A binder for this site on 7,8-dihydroneopterin aldolase from Nevskiaceae has to deal with mixed chemistry. Tryptophan and isoleucine side chains sit among histidines, arginines and a glutamate, so nonpolar surface must be covered while the polar groups beside it stay satisfied.

Target sequence: MDKVFIRQLEIQTHIGVHAWEHHIRRPLILDLDLGVDTREAAASDHIRDALDYKAVCDAIERLVRERQFQLLETFAESAARRLFEEFPLLSLRLSVSKPGAVTAARTVGVEIERRREDYAVCGRGGV

Starting minibinder, 93 residues: SVKMELRRILKIVFGEAGADAKAKKLTYNQFLIVVVEKFGQYLAEHGIDNKAIESKFSAIMKRLLELEDEYANATDFAPAFDIAIETLDGLPN

Co-folded model of the target and the binder:
């Protein structure tokens, strides 16, 4: 499947299960693979027919301004749901990394894969 | 006592975070992120689930975050440990 991708998007947010974690803004690093048929945009050469990766980044920034999260899993699921809601994605692979969270590891994180049909049923898939 | 236990934890955590900060030339904000992560790792490794310890650490972190502008150009964060200890000593038992 064709994809539009975003690599190493840095998002500053408060995240963690403990009050003392939530005082500090820290970076999360996102990699996104946005599954979409690129042929229509290629045929028309019109931005209206393309997936706008700048708008995708802006949507993630809005999400973190609207809400704080305890778990990377909840953040990732909420981000995925928001992106399927706002954009004509067919599929998504989303990695969310928390650099420096474990001394022995360069980074730790979660990676999810979702399809649009995963959100066809009310109440499934998180937030 | 809770203060004595937290003082021991802070010495270890700030020592390790300070070494990381020097080795990686971290900013003050990055140093504080390391402090927070090492504190959580210490609690998990030692099975510590003590709300008084966590509450006092939370107060210390609030104080240290207020100093971000003062440490914007600092390369040595030993004074932050001193402030953490001063803050701890001023908290109720």
């Amino acid at each position: 499947m064709d994809k539009v991708f975003i690599r190493q998007l840095e998002i500053q947010t408060h995240i963690g299960v403990h009050a003392w974690e939530h005082h500090i803004r820290r970076p999360l690093i996102l990699d996104l693979d946005l599954g979409v048929d690129t042929r229509e945009a290629a045929a028309s050469d019109h931005i209206r027919d393309a997936l706008d990766y700048k708008a995708v980044c802006d949507a993630i920034e809005r999400l973190v301004r609207e809400r704080q999260f305890q778990l990377l899993e909840t953040f990732a699921e909420s981000a995925a749901r928001r992106l399927f809601e706002e954009f004509p994605l067919l599929s998504l692979r989303l990695s969310v990394s928390k650099p420096g969270a474990v001394t022995a590891a360069r980074t730790v994180g979660v990676e999810i894969e979702r399809r649009r049909e995963d959100y066809a049923v009310c109440g499934r898939g998180g937030v | 006592s809770v203060k004595m236990e937290l003082r021991r934890i802070l010495k270890i955590v700030f020592g390790e975070a300070g070494a990381d900060a020097k080795a990686k030339k971290l900013t003050y904000n990055q140093f504080l992120i390391v402090v927070v992560e090492k504190f959580g790792q210490y609690l998990a490794e030692h099975g510590i689930d003590n709300k008084a310890i966590e509450s006092k650490f939370s107060a210390i972190m609030k104080r240290l975050l207020e100093l971000e502008d003062e440490y914007a150009n600092a390369t040595d964060f030993a004074p932050a440990f001193d402030i953490a200890i001063e803050t701890l000593d001023g908290l109720p038992n």

The binder meets the site with its second and third helices, and each design is compared with the parent, the best design so far. All structures and outcomes here are computed, and none has been confirmed by experiment.

The model suggests that phenylalanine in place of Ile33 leaves affinity far lower than before. In the parent, this second-helix isoleucine rests against target Ile24 and Arg26, whereas the variant cannot be placed reliably. The ring is probably too bulky for that space.

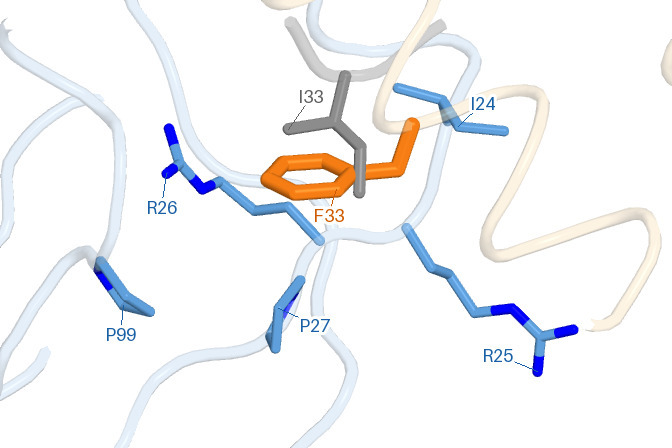
Phenylalanine (orange) in place of Ile33 (gray), with target residues including Ile24 and Arg26 in blue. Each close-up shows one of several predicted models, with close polar atoms joined by dashes; a bond that most other predictions lack is treated as absent in the text.

With histidine in place of Glu37 and tryptophan in place of Phe39, binding is predicted to be greatly reduced. On the parent's second helix, Glu37 forms a salt bridge with target Arg26, and Phe39 lies against target Trp20. No dependable complex emerges, and either edit could be responsible.

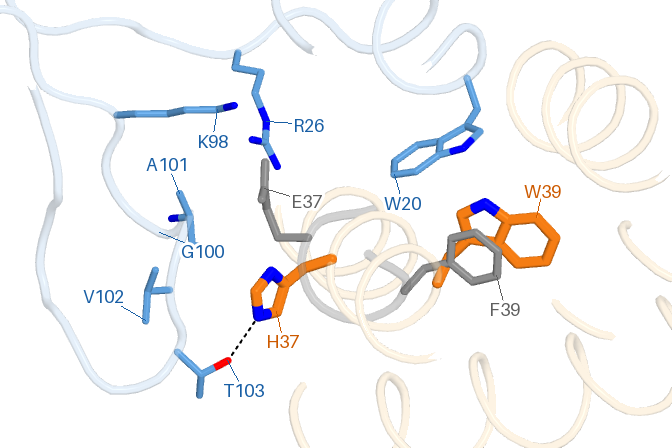
Histidine in place of Glu37 and tryptophan in place of Phe39, with target Trp20, Arg26 and Ala101.

In silico, affinity with isoleucine in place of Asn29 and asparagine in place of Lys38 declines steeply. The parent's Asn29 only grazes target Ile24 and Arg25, while its Lys38 hydrogen-bonds to target Thr103. The new binding mode is uncertain, and the two second-helix edits cannot be separated.

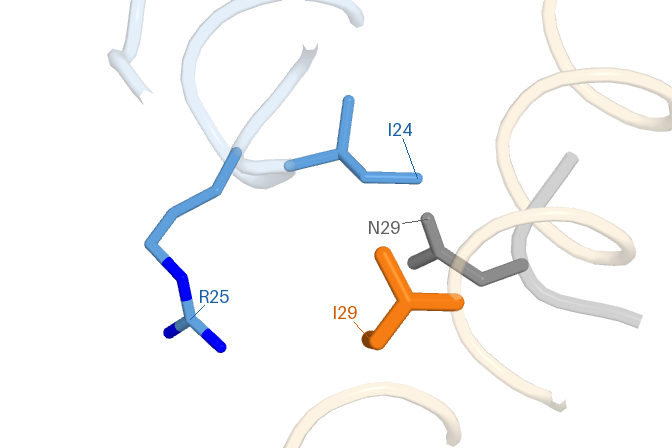
Isoleucine in place of Asn29, beside target Ile24 and Arg25.

All told, the design with isoleucine in place of Glu37 is expected to bind more weakly. Its placement is unresolved, but a hydrocarbon cannot keep the salt bridge to target Arg26. That loss plausibly outweighs any relief of repulsion from nearby target Glu21.

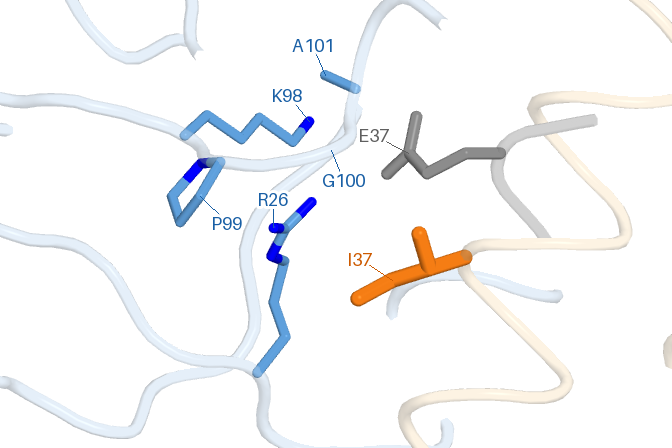
Isoleucine in place of Glu37, near target Arg26 and Ala101.

The model suggests that glutamine in place of Glu37, with tryptophan in place of Glu54, leaves affinity far lower. One edit removes the charge facing target Arg26, and the other removes a third-helix hydrogen-bond partner of target Trp20. Either may matter, and no trustworthy pose results.

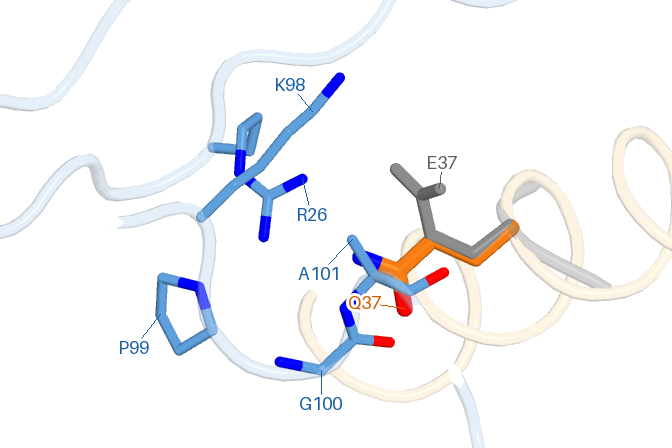
Glutamine in place of Glu37, overlaid on the parent's pose near target Arg26 and Ala101.

With phenylalanine in place of Leu32, predicted binding is maintained. Both side chains merely brush target Ile24 from the second helix. Elsewhere, hydrogen bonds form to target Arg25 and His23 while others to target Thr103 and Ala101 disappear, perhaps an even trade.

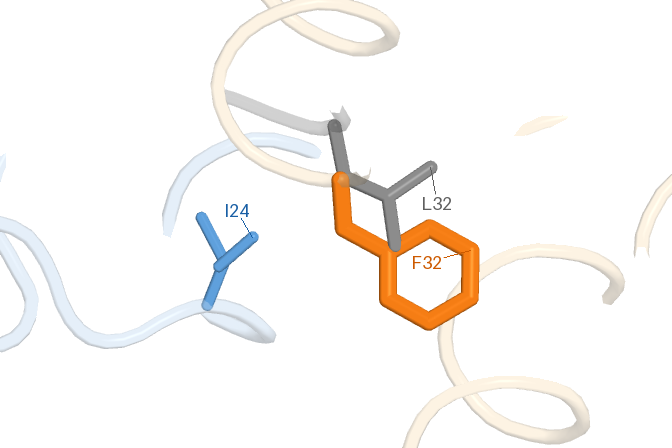
Phenylalanine in place of Leu32, beside target Ile24.

In silico, affinity with alanine in place of Val36 declines relative to the parent. The second-helix valine sits against target Trp20 and Glu21. The variant has no clear docking arrangement, but a lone methyl group would likely cover less of that surface.

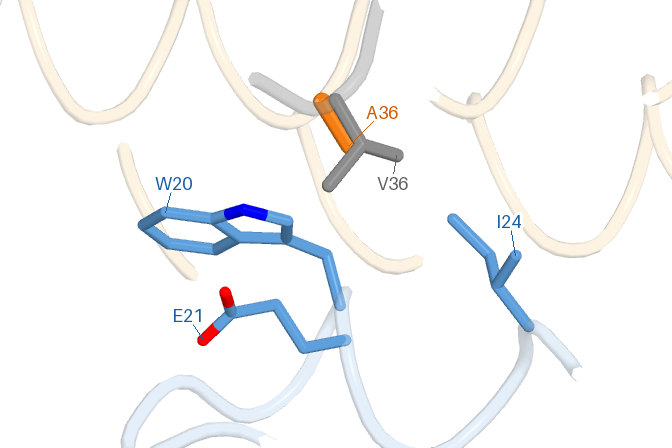
Alanine in place of Val36, with target Trp20, Glu21 and Ile24.

The design with glutamine in place of Ile33 is predicted to bind much more weakly. No reliable contacts can be assigned to the amide, which may be too polar to replace isoleucine against target Ile24 and Arg26. Taken with the phenylalanine result, this points to a preference for a compact aliphatic group.

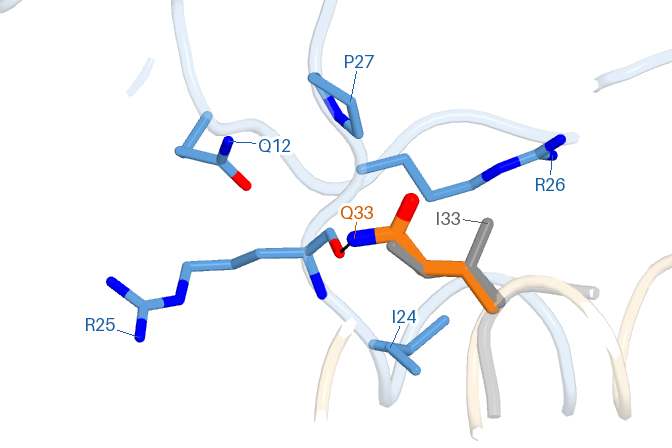
Glutamine in place of Ile33, near target Ile24, Arg25 and Arg26.

The model suggests that histidine in place of Met61 leaves affinity far lower than before. This third-helix methionine hardly reaches target His23, and the variant's pose is uncertain, so the contacts do not explain the drop.

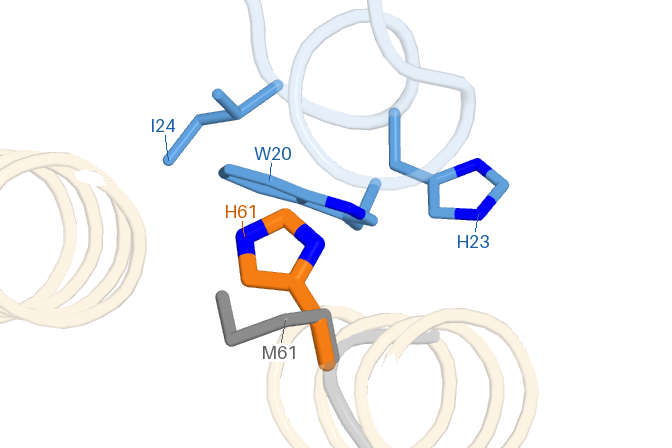
Histidine in place of Met61, overlaid on the parent's pose with target Trp20, His23 and Ile24.

With leucine in place of Ile33 and asparagine in place of Phe39, computed binding is sharply reduced. The edits reshape the side chain facing target Ile24 and Arg26 and take an aromatic partner from target Trp20. The complex is poorly defined, and neither edit can be singled out.

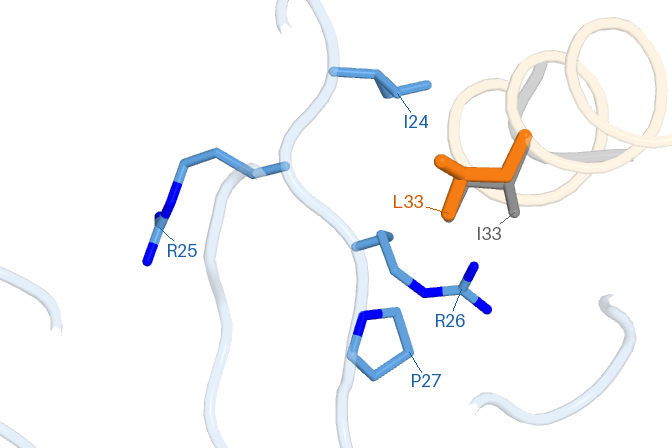
Leucine in place of Ile33, overlaid on the parent's pose near target Ile24 and Arg26.

In silico, affinity with isoleucine in place of Leu32 falls far below the parent's. No convincing pose appears, and leucine's glancing contact with target Ile24 does not account for this. Since phenylalanine is tolerated, branching next to the backbone may be the difficulty.

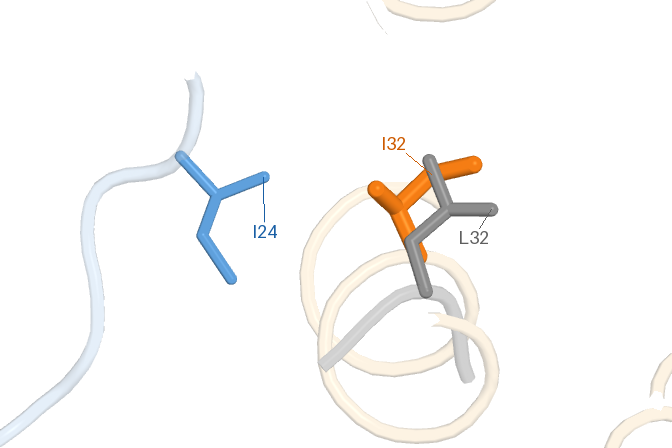
Isoleucine in place of Leu32, beside target Ile24.

All told, the design with aspartate in place of Ser58 and alanine in place of Leu65 is predicted to bind much more strongly, and it becomes the parent. On the third helix, Asp58 keeps serine's contact with target Trp20 and hydrogen bond to target His23, and adds a hydrogen bond to the Trp20 backbone. The smaller Ala65 still touches target His23 but no longer reaches Ile24.

Elsewhere, binder Leu32 and Met61 settle against target Ile24 as binder Ile33 leaves it. Binder Asn29 gains a hydrogen bond to the target Arg25 backbone, while those from binder Lys38 to target Thr103 and binder Gln41 to target Ala101 are lost. The gain could come from either edit or both.

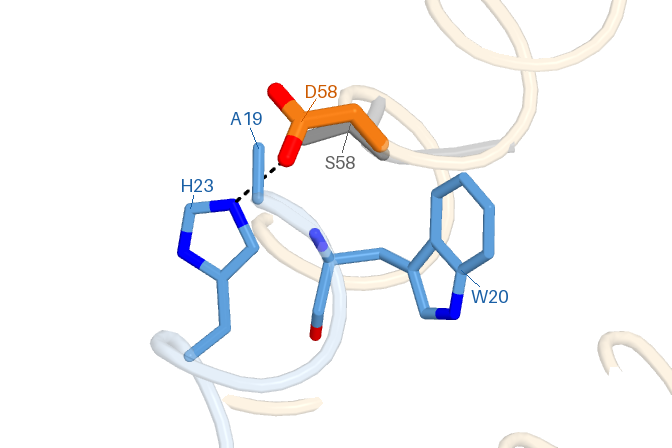
Aspartate in place of Ser58, with target Ala19, Trp20 and His23.

The model suggests that valine in place of Asp58 leaves affinity lower than the new parent's. Valine lies against target Ala19 and Trp20 but cannot make aspartate's hydrogen bonds to the Trp20 backbone and His23. Packing alone seems a poor substitute for them.

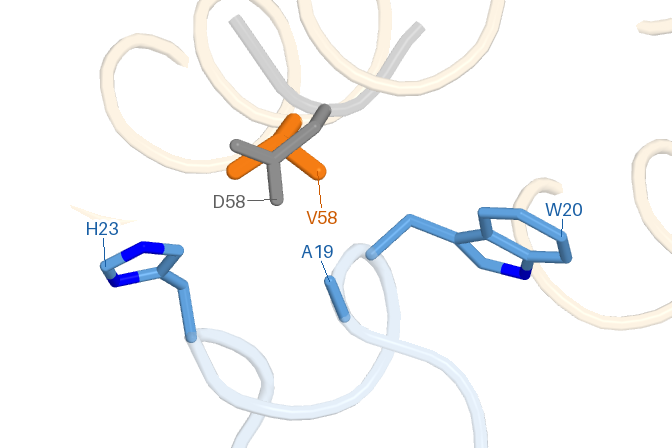
Valine in place of Asp58, with target Ala19, Trp20 and His23.

With isoleucine in place of Met61 and valine in place of Ile83, binding is expected to be maintained, and the parent stays. Binder Ile61 covers target Trp20 and Ile24 as methionine does, and also reaches His23. Position 83, on the binder's fourth helix, makes no lasting target contact with either side chain.

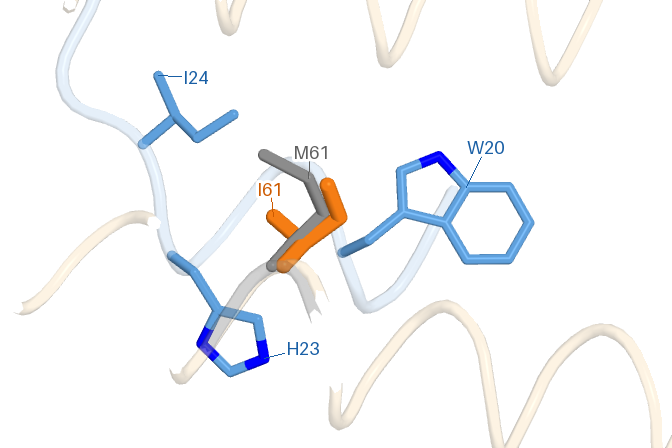
Isoleucine in place of Met61, with target Trp20, His23 and Ile24.

In silico, affinity with leucine in place of Glu37 declines. Leucine gives up the salt bridge to target Arg26 and only skims target Gly100, Ala101 and Thr103. A hydrogen bond gained between binder Glu54 and target Trp20 apparently does not compensate.

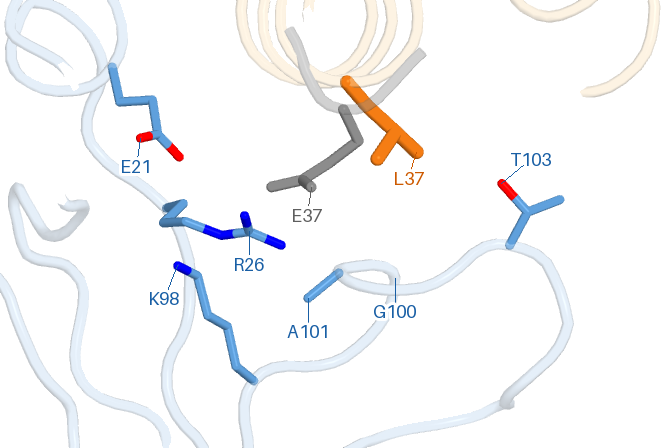
Leucine in place of Glu37, near target Arg26, Gly100, Ala101 and Thr103.

The design with aspartate in place of Glu37 is predicted to bind more strongly, and the edit is kept. The shorter acid retains the salt bridge to target Arg26, leaves target Ala101 and is no longer close to target Glu21, which probably eases repulsion. Binder Ile33 regains target Ile24 as binder Met61 loses it, and binder Gln41 comes to rest on target Thr103.

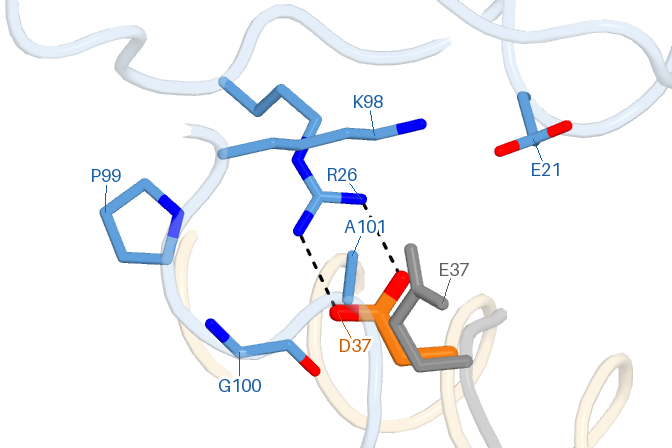
Aspartate in place of Glu37, near target Glu21, Arg26 and Ala101.

The best design overall carries Asp37, Asp58 and Ala65, with a confidently modelled interface and predicted binding far stronger than at the start.

Its sequence: SVKMELRRILKIVFGEAGADAKAKKLTYNQFLIVVVDKFGQYLAEHGIDNKAIESKFDAIMKRLAELEDEYANATDFAPAFDIAIETLDGLPN

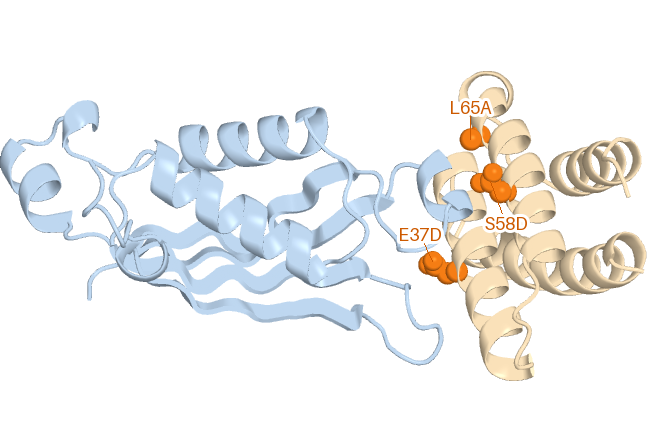
The whole final complex, with the target pale blue, the binder pale orange and side chains that differ from the start as orange spheres.

The predictions favor a binder that surrounds target Trp20 with nonpolar side chains, here Val36, Phe39, Leu43, Phe57 and Met61, and covers target Ile24 with Leu32, Ile33 and Val36. Two short acids complement that surface: binder Asp37 pairs with target Arg26 while staying clear of Glu21, and binder Asp58 hydrogen-bonds to target His23 and the Trp20 backbone. Alanine at binder position 65 fits against target His23, though its separate contribution is untested. Binder Asn29 and Gln41 add hydrogen bonds to target Arg25 and Thr103, respectively.

On the binder, the predictions disfavor losing the acid at position 37, an aromatic ring or amide at 33, alanine at 36 and valine at 58. Even light contacts call for care, since position 32 tolerates phenylalanine but not isoleucine, and position 61 appears to accept isoleucine but not histidine.